Target: NUDIX domain-containing protein, from Actinomycetes: MRRRIVRIATPTYTLGSVVLVMDEDRTRLLMLRQPPGRRWSLPAGLLNRREQPVEGGRRELAEETGIEADLAELVPADPCAVVHTSGRWVDNVFRLVRDPATTEITVDGHEVWDAAWHPVDDLPEMTRATAKLLAHYGLGPLAAGDPATEPPAAA

Starting nanobody (VHH), the first working design, numbered sequentially along the chain: QVQLVESGGGLVQAGDSLRLSCAASGLTYSIEDMGWFRQAPGREREFVASIDDGGTTNYGTDSVKGRFAISRDNAKNTMYLQMNSLKPEDTAVYYCAALIPQPGPFIKTYWGQGTQVTVSS

The two are predicted to dock like this:
Amino acid sequence: MRRRIVRIATPTYTLGSVVLVMDEDRTRLLMLRQPPGRRWSLPAGLLNRREQPVEGGRRELAEETGIEADLAELVPADPCAVVHTSGRWVDNVFRLVRDPATTEITVDGHEVWDAAWHPVDDLPEMTRATAKLLAHYGLGPLAAGDPATEPPAAA
Amino acid sequence: QVQLVESGGGLVQAGDSLRLSCAASGLTYSIEDMGWFRQAPGREREFVASIDDGGTTNYGTDSVKGRFAISRDNAKNTMYLQMNSLKPEDTAVYYCAALIPQPGPFIKTYWGQGTQVTVSS
């Protein structure tokens, strides 16, 4: 009896990068808004073809906020990636340390209309997708439990 | 193909009223936020008003507050801007914008082509 190899359709995922820009003490988080929405989100975007996740994170951060970073300054977060169960989507997540007092922010007014630092204990109203992402890092309204006790990769 | 179409612009005199409409078509997903922006010659585009899918409104400046009223009809995917007590300073191209969810955690802004509002003194 010949063993048959069954080709199984492999799920495909859309890839993006997200940058958590915080001060060294992690007391403030940089967030942004897209027109015409009042809800806040994070510096993020889809990867271009053949773009590495850290390169995509640097590019989106610069485009959306004007913040220029070296690739070495973008450190993988823990967890380093988040899978969104509803959409076959993976965010590669990086941290960047910046001082709110000395960091100049420039938005284009068209794709991003506002960017500001927010205290982590008083974050503004945000998109549900942003709230779900931040929960994996112990931040925001959905972080009622310790994310280390319910890691996203174990689910 | 998502399309936003503004209507209701025109030439009016100071003190008049106008009602702008923005109709959305080609939708796969529900619109979260809708809003109006305006751009006068030589100026940057500015926020006028927005409304979310639950009816919560926001207005850009004190000069617009009390004179303009935004509303939406979710069943028709149409948003309205009632503009009262118009001033020459309100002269601009008015753009409709909508936030529409995409697959994953991302949401995209769609823009209309704009409708001219001209207020003569």

Nothing here has been measured: the structures are computed models, and every verdict on binding is a prediction with no experimental affinity behind it.

## Variant 1: Asp33Leu and Gly104Ala

Two mutations arrive together. In CDR1, Asp33Leu replaces an acid with a greasy side chain. In CDR3, Gly104Ala adds a single methyl group. How does the pair compare with the working design?

Prediction: the variant is strongly destabilizing to the modelled complex, so the working design stays as it is. Before the change, Asp33 forms a salt bridge with the target's Arg39 and rests against its Gly37, while Gly104 only grazes the target's Gly87 and Trp89. Afterwards the model cannot place either residue reliably. Leucine carries no charge to pair with Arg39, which probably hurts, but the two mutations are not separated here.

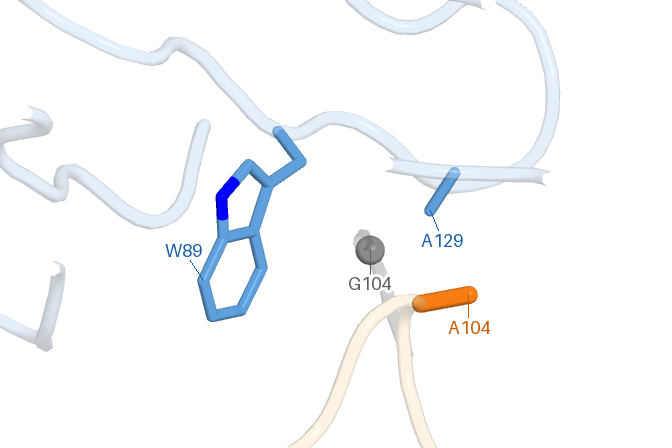
Gly104Ala laid onto the earlier design's pose, with the old side chain in gray, the new one in orange and the target's Trp89 and Ala129 in blue. Here and below, any dashes link polar atoms that lie close in one sampled model; a bond that most other predictions lack is treated as absent in the text.

## Variant 2: Asp33Asn

Asparagine is nearly the same size and shape as aspartate, but it is neutral. Does position 33 in CDR1 tolerate the swap when it is made alone?

Prediction: binding is greatly reduced, and Asp33 is kept. In the working design this residue pairs with the target's Arg39 and touches Gly37; with asparagine, no dependable pose emerges from which to read new contacts. Since size hardly changes, the likely reason is the lost negative charge, which faces a positively charged arginine.

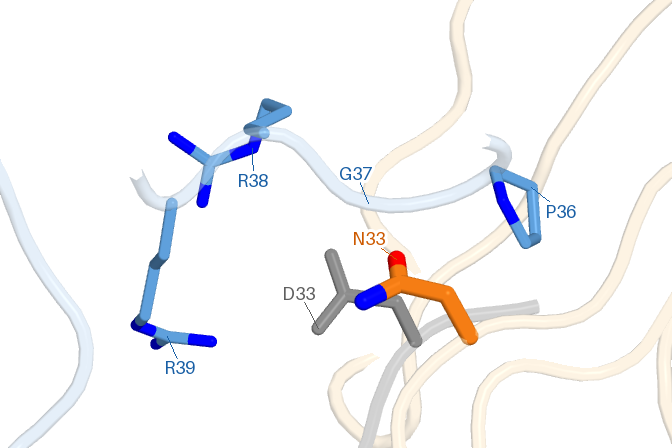
Asp33Asn, shown with the target's Pro36, Gly37, Arg38 and Arg39.

## Variant 3: Ala97Val

Position 97 lies at the start of CDR3. Valine is still nonpolar but bulkier than alanine. Is the extra bulk useful?

Prediction: this variant underperforms the working design in silico, so Ala97 remains. Alanine sits against the target's Pro36, and the model finds no trustworthy position for valine in its place. A plausible inference is that there is little spare room beside this proline, because the mutation changes size and not polarity.

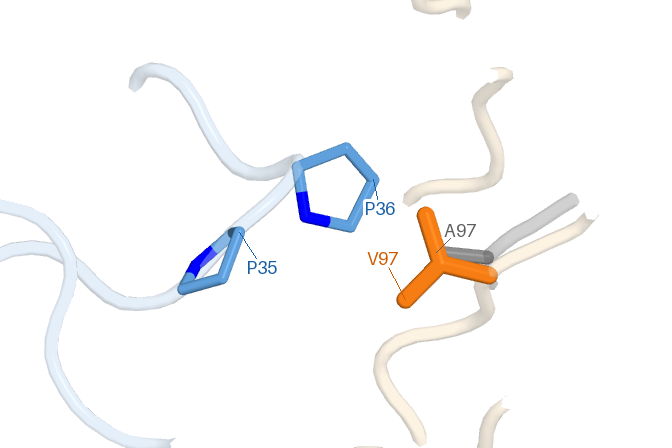
Ala97Val, shown with the target's Pro35 and Pro36.

## Variant 4: Leu99Met and Phe106Asn

Both mutations are in CDR3. Leu99Met trades one nonpolar side chain for a more flexible one, and Phe106Asn replaces an aromatic ring with a small polar group. What happens to the complex?

Prediction: it is far inferior to the working design by the score, and neither mutation is carried forward. Leu99 had been lying against the target's Gln34, Pro35 and Pro36, and Phe106 against Ala44, Gly45 and Trp89. Neither replacement has a settled place in the model. Losing the aromatic ring beside a tryptophan may well matter, though this variant alone cannot assign the blame.

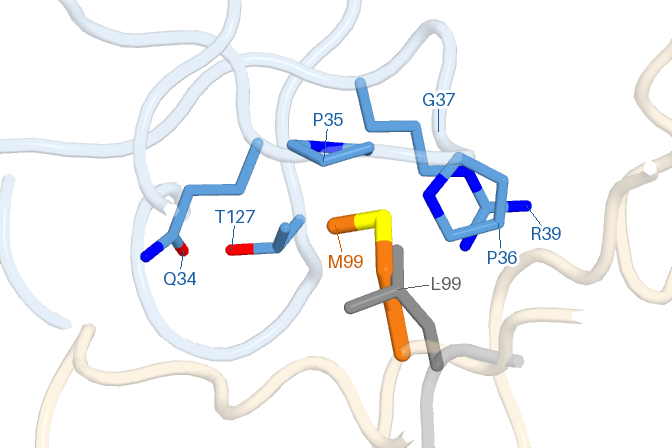
Leu99Met, shown with the target's Gln34, Pro35, Pro36, Gly37, Arg39 and Thr127.

## Variant 5: Asp33Glu and Leu99Phe

Asp33Glu keeps the negative charge in CDR1 but lengthens the side chain. Leu99Phe puts a larger aromatic group in CDR3. Can the interface absorb both?

Prediction: no; the complex is expected to be much less stable, and the working design is unchanged. The original Asp33 bridges to the target's Arg39 and contacts Gly37, and the original Leu99 covers Gln34, Pro35 and Pro36. The new pair leaves the model without a clear binding pose. Both side chains grow, so crowding is a reasonable suspicion, but which one causes it is unknown.

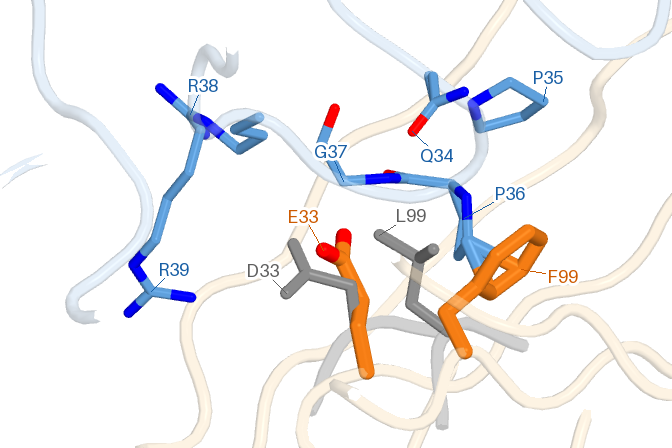
Asp33Glu and Leu99Phe, shown with the target's Gln34, Pro35, Pro36, Gly37, Arg38 and Arg39.

## Variant 6: Phe106Gly

Here the CDR3 phenylalanine is stripped back to glycine, with no other mutation. How much does the complex depend on that side chain?

Prediction: binding is reduced, and Phe106 stays. The phenylalanine leans on the target's Ala44, Gly45 and Trp89, whereas Gly106 has no lasting contact with the target. Elsewhere, the binder's Asp53 picks up a salt bridge with the target's Arg128, which evidently does not compensate. The simplest inference is that the bulky aromatic surface is missed.

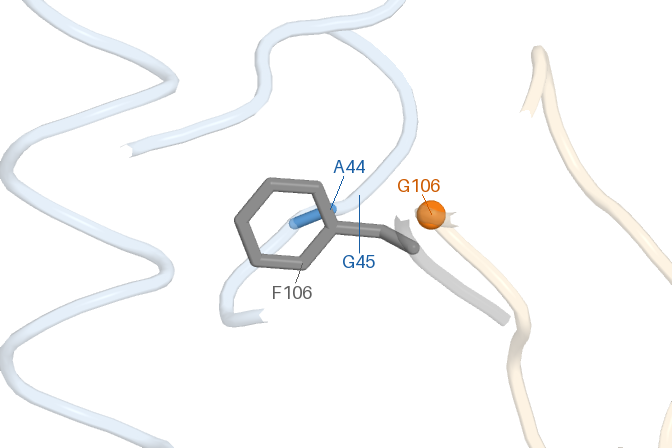
Phe106Gly, with the old binder laid onto the new pose and the target's Ala44 and Gly45 drawn.

## Variant 7: Asp33Tyr

Tyrosine is common in antibody loops and can both stack and hydrogen-bond. Would it serve at position 33 in CDR1?

Prediction: the variant falls far behind the working design in silico, and Asp33 is retained. Aspartate's salt bridge to the target's Arg39 and its contact with Gly37 have no readable successor, because the model gives tyrosine no firm placement. Tyrosine is neutral and much larger than aspartate, and the missing charge is the feature it shares with the asparagine mutation.

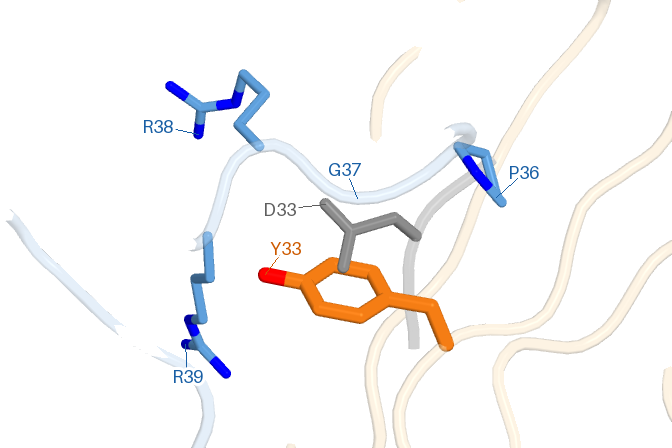
Asp33Tyr, shown with the target's Pro36, Gly37, Arg38 and Arg39.

## Variant 8: Leu99Val and Phe106Tyr

Two conservative CDR3 mutations are combined: Leu99Val trims a nonpolar side chain, and Phe106Tyr adds a hydroxyl to an aromatic ring. Does the balance shift?

Prediction: binding is essentially unchanged, so the working design is not replaced. Val99 keeps only Pro36 of leucine's three target contacts, losing Gln34 and Pro35. Tyr106 holds Ala44, Gly45 and Trp89, adds Leu46 and Asp91, and hydrogen-bonds to Trp89 and Asp91. Nearby, the binder's Pro105 reaches the target's Leu42 and Thr130, while Ile107 exchanges its backbone hydrogen bond to Gln34 for side-chain packing. Gains and losses may simply offset each other.

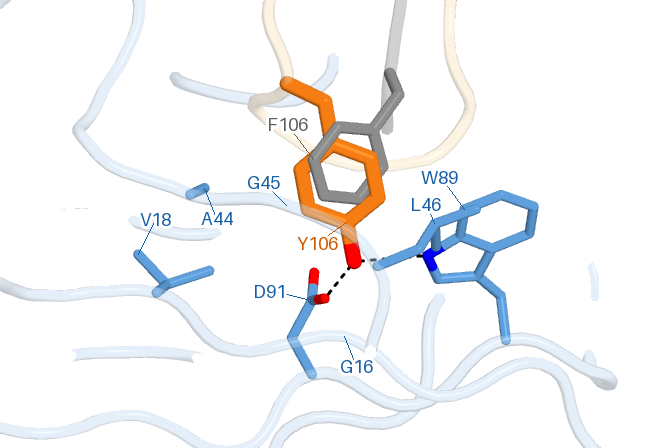
Phe106Tyr, shown with the target's Gly16, Val18, Ala44, Gly45, Leu46, Trp89 and Asp91.

## Variant 9: Met34Glu and Gly35Glu

Neighbouring CDR1 residues both become glutamate, bringing two negative charges and considerably more bulk at position 35. Is this region open to such a change?

Prediction: the double mutation is heavily destabilizing, and both original residues are kept. Met34 and Gly35 each make only marginal contact with the target's Pro36, yet their replacements leave no reliable pose. Two charged groups near a nonpolar proline are a likely poor match, although the individual effects are not resolved.

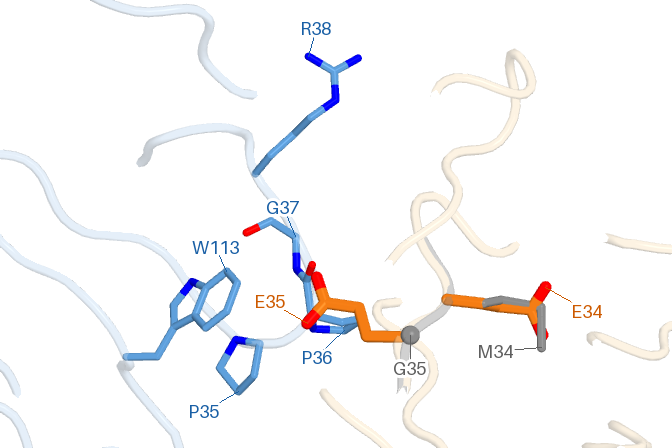
Gly35Glu and Met34Glu laid onto the earlier design's pose, with the target's Pro35, Pro36, Gly37, Arg38 and Trp113 drawn.

## Variant 10: Gln102Phe and Pro105Val

Two CDR3 residues become more hydrophobic or more flexible: Gln102Phe turns a polar side chain into an aromatic one, and Pro105Val swaps a rigid ring for a branched nonpolar group. Better or worse?

Prediction: the variant is far superior by the score, and both mutations enter the working design. Gln102 had no stable target contact; Phe102 lies on the target's Trp89. Pro105 had touched Trp89, while Val105 fills in against Val18, Leu42, Ala44 and Leu133 and its backbone hydrogen-bonds to Asp91.

The surroundings also shift. Glu32 now bridges to the target's Arg39 in place of Asp33, which contacts Pro36 instead. Pro103 gains a backbone hydrogen bond to His84; Thr56 loses its packing on Arg38, and Ile107 its backbone hydrogen bond to Gln34. Added nonpolar contact is the probable benefit, with credit shared between the mutations.

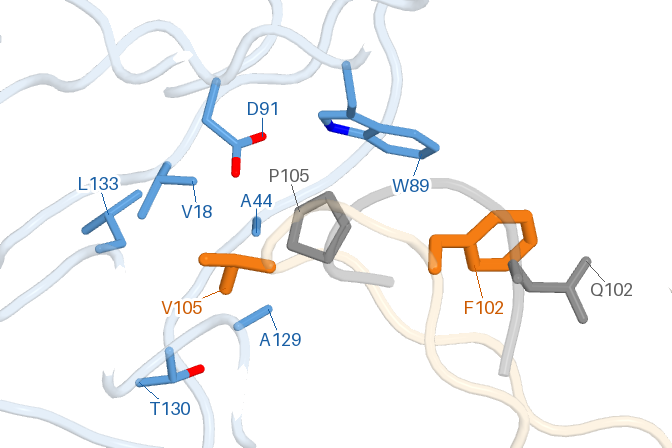
Pro105Val and Gln102Phe, shown with the target's Val18, Ala44, Trp89, Asp91, Ala129, Thr130 and Leu133.

## Variant 11: Thr56Asp and Ala98Pro

On the updated working design, Thr56Asp places an acid in CDR2 and Ala98Pro places a rigid residue in CDR3. What is the combined effect?

Prediction: binding drops sharply, and neither mutation is kept. Thr56 had been making slight contact with the target's Arg38, and Ala98 with Pro36. The model settles on no clear pose for the replacements. An acid near an arginine ought to be compatible on charge alone, so the contacts do not explain the result; proline's stiffness at 98 is one possibility, untested by itself.

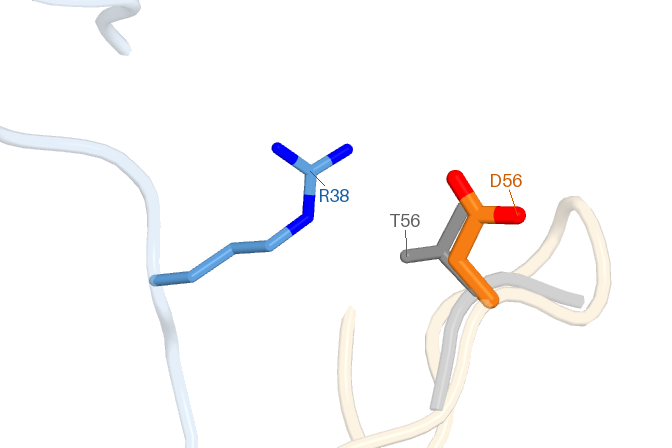
Thr56Asp laid onto the earlier design's pose, with the target's Arg38 drawn.

## Variant 12: Ile107Pro

A flexible nonpolar residue near the end of CDR3 becomes proline. Does the loop accept it?

Prediction: the complex is much weaker in silico, and Ile107 stays. Isoleucine packs on the target's Gln34; Pro107 instead has a backbone hydrogen bond to that same residue. Val105 adds contact with Thr130 and Phe106 with Ala44, but Leu99 lets go of Gln34, and Pro103 loses both its backbone hydrogen bond to His84 and its packing on Gly87. Proline's rigid backbone probably disturbs how the loop settles.

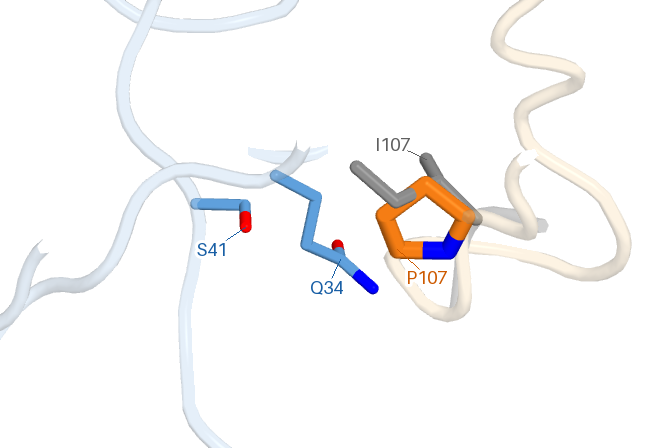
Ile107Pro, shown with the target's Gln34 and Ser41.

## Variant 13: Gly104Asp

Glycine 104, in the middle of CDR3, gains a charged side chain. Could it find a partner on the target?

Prediction: it does find one, yet the variant is far inferior by the score, and Gly104 is kept. Glycine only brushes the target's His84, Trp89, Asp91 and Ala129. Asp104 packs on His84 and hydrogen-bonds to Ser86. Asp33 also regains its bridge to Arg39, and Phe106 adds Gly16 and Ala44. Against this, Leu99 loses Gln34, and Pro103 loses its backbone hydrogen bond to His84 and its contact with Gly87. The added bulk may push the neighbouring residues out of place.

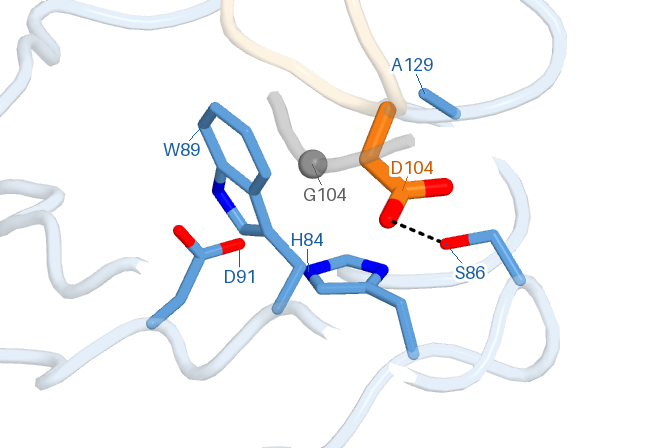
Gly104Asp, shown with the target's His84, Ser86, Trp89, Asp91 and Ala129.

## Variant 14: Gly104Gln

Glutamine is longer than aspartate and uncharged. Does removing the charge make a side chain at 104 acceptable?

Prediction: the complex is again strongly destabilized, and glycine remains. Gln104 packs on the target's Trp89, Asp33 recovers its salt bridge with Arg39, and Phe106 touches Ala44. However, Phe106 gives up Trp89, Val105 gives up Ala44, and the framework residue Arg45 loses its hydrogen bond to His110. Charged or neutral, a larger side chain here fares badly, which suggests that size is the problem.

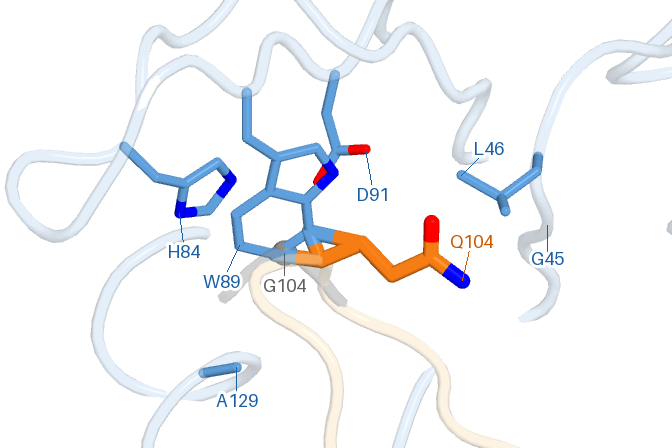
Gly104Gln, shown with the target's Gly45, Leu46, His84, Trp89, Asp91 and Ala129.

## Variant 15: Asp33Ser

Position 33 is revisited now that the working design carries Phe102 and Val105. Serine is smaller than aspartate and neutral. Does it fit this altered background?

Prediction: binding is improved, and Ser33 joins the working design. Here Asp33 was contacting the target's Pro36 and Gly37 without a salt bridge; Ser33 keeps Pro36 alone. The earlier losses at this position came when Asp33 was still paired with Arg39. With that pairing already gone, a small neutral side chain beside proline may be the easier fit.

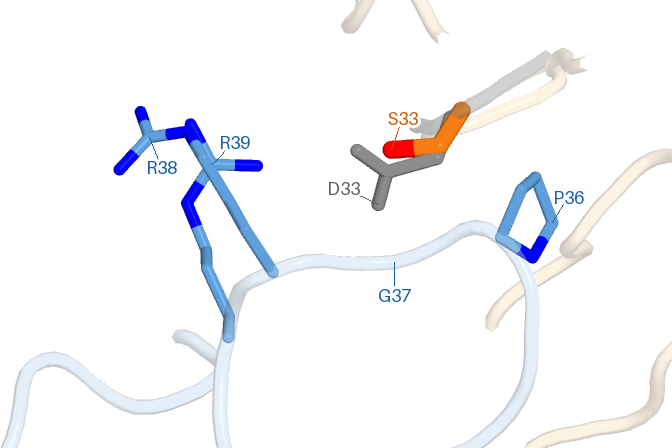
Asp33Ser, shown with the target's Pro36, Gly37, Arg38 and Arg39.

## Variant 16: Ser30Gly

This CDR1 mutation removes a small polar side chain and leaves only hydrogen. Does it alter predicted binding?

Prediction: the variant outperforms the working design in silico, and Gly30 is carried forward. Neither serine nor glycine has a stable contact with the target, and the one listed shift is a loss: Ile107 no longer packs on Gln34. The contacts therefore do not explain the gain.

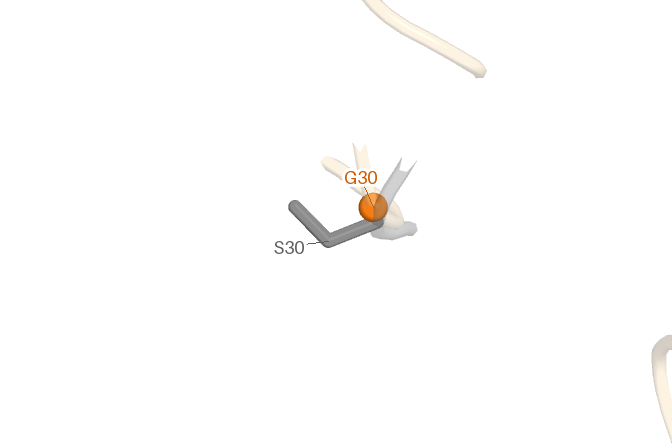
Ser30Gly, with no target residue close enough to be drawn.

## Variant 17: Asp52Glu and Val105Asn

Asp52Glu lengthens an acid in CDR2, while Val105Asn makes a nonpolar CDR3 position polar. Can new polar contacts pay for the change?

Prediction: the pair is inferior by the score, so Asp52 and Val105 both stay. Asp52 bridges to the target's Arg38 and Arg39; Glu52 keeps only Arg39. Asn105 retains Val18, Leu133 and the backbone hydrogen bond to Asp91, and gains contact with Ala129 plus side-chain hydrogen bonds to Asp91 and the backbone of Thr130. It loses Leu42 and Ala44. Thr56 also leaves Arg38, and Pro103 loses its backbone hydrogen bond to His84. A polar group in a largely nonpolar pocket may be costly, but the mutations are not separated.

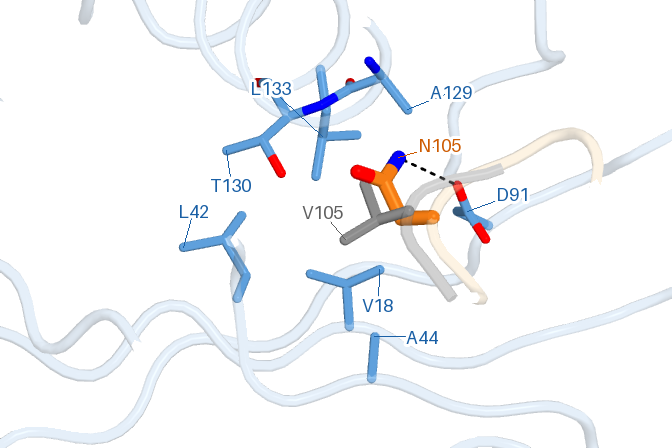
Val105Asn, shown with the target's Val18, Leu42, Ala44, Asp91, Ala129, Thr130 and Leu133.

## Variant 18: Phe102Val

The aromatic residue at 102 is cut down to valine, by itself. Is any nonpolar side chain enough in this part of CDR3?

Prediction: binding is reduced, and Phe102 is retained. Both side chains pack on the target's Trp89, and Arg45 even gains contact with His110. The likely difference is valine's smaller, non-aromatic surface against the tryptophan.

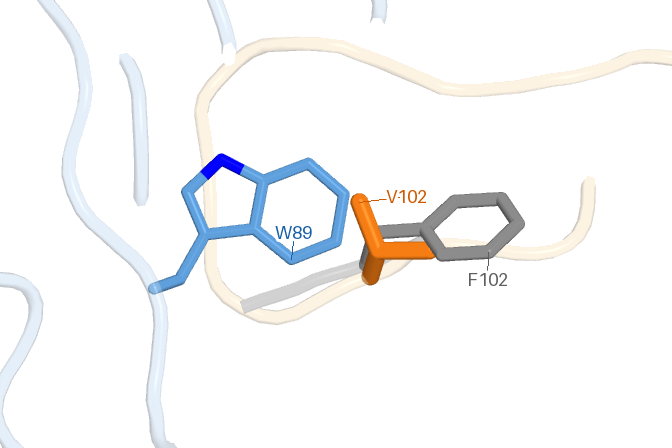
Phe102Val, shown with the target's Trp89.

## The best design and what this target wants

The overall best is the working design with Ser30Gly, Asp33Ser, Gln102Phe and Pro105Val, predicted to be far superior to the starting nanobody: QVQLVESGGGLVQAGDSLRLSCAASGLTYGIESMGWFRQAPGREREFVASIDDGGTTNYGTDSVKGRFAISRDNAKNTMYLQMNSLKPEDTAVYYCAALIPFPGVFIKTYWGQGTQVTVSS

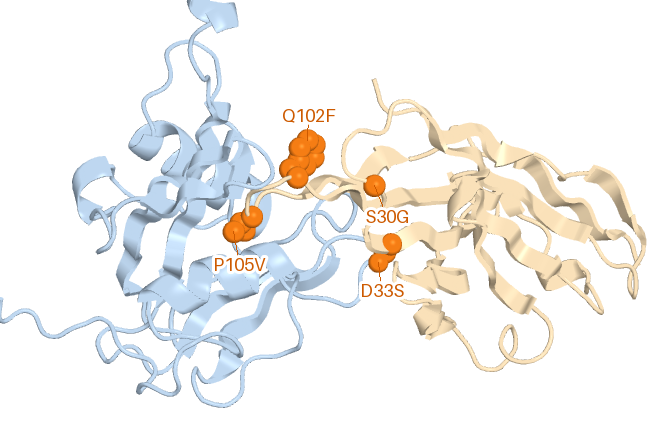
The whole final complex, with the target in pale blue, the binder in pale orange and the side chains that differ from the start as orange spheres.

The predictions favor a CDR3 that presents nonpolar surface. Phe102 suits the target's Trp89 better than valine does. At 106, an aromatic side chain is favored: glycine alone is worse, while tyrosine, tested only with Leu99Val, is about neutral. Val105 suits the pocket of Val18, Leu42, Ala44 and Leu133, though its benefit was only seen alongside Phe102.

Small residues matter too. Gly104 should stay glycine, since both larger side chains tested alone are strongly unfavorable. Ala97 is preferred to valine beside Pro36, and proline at 107 is best avoided.

Acids suit the target's Arg38 and Arg39. In the final model, Glu32, Asp52 and Asp53 supply them. Position 33 depends on context: aspartate is favored over asparagine or tyrosine while it pairs with Arg39, but serine is favored once that pairing has gone. Leu99 was only ever changed alongside another residue, so its own requirement remains open.

The framework residues Phe37, Phe47 and Trp111 cover the target's Pro35, Pro36, His110 and Trp113 in the final model. They were never varied, so keeping them is a cautious choice, not a tested lesson.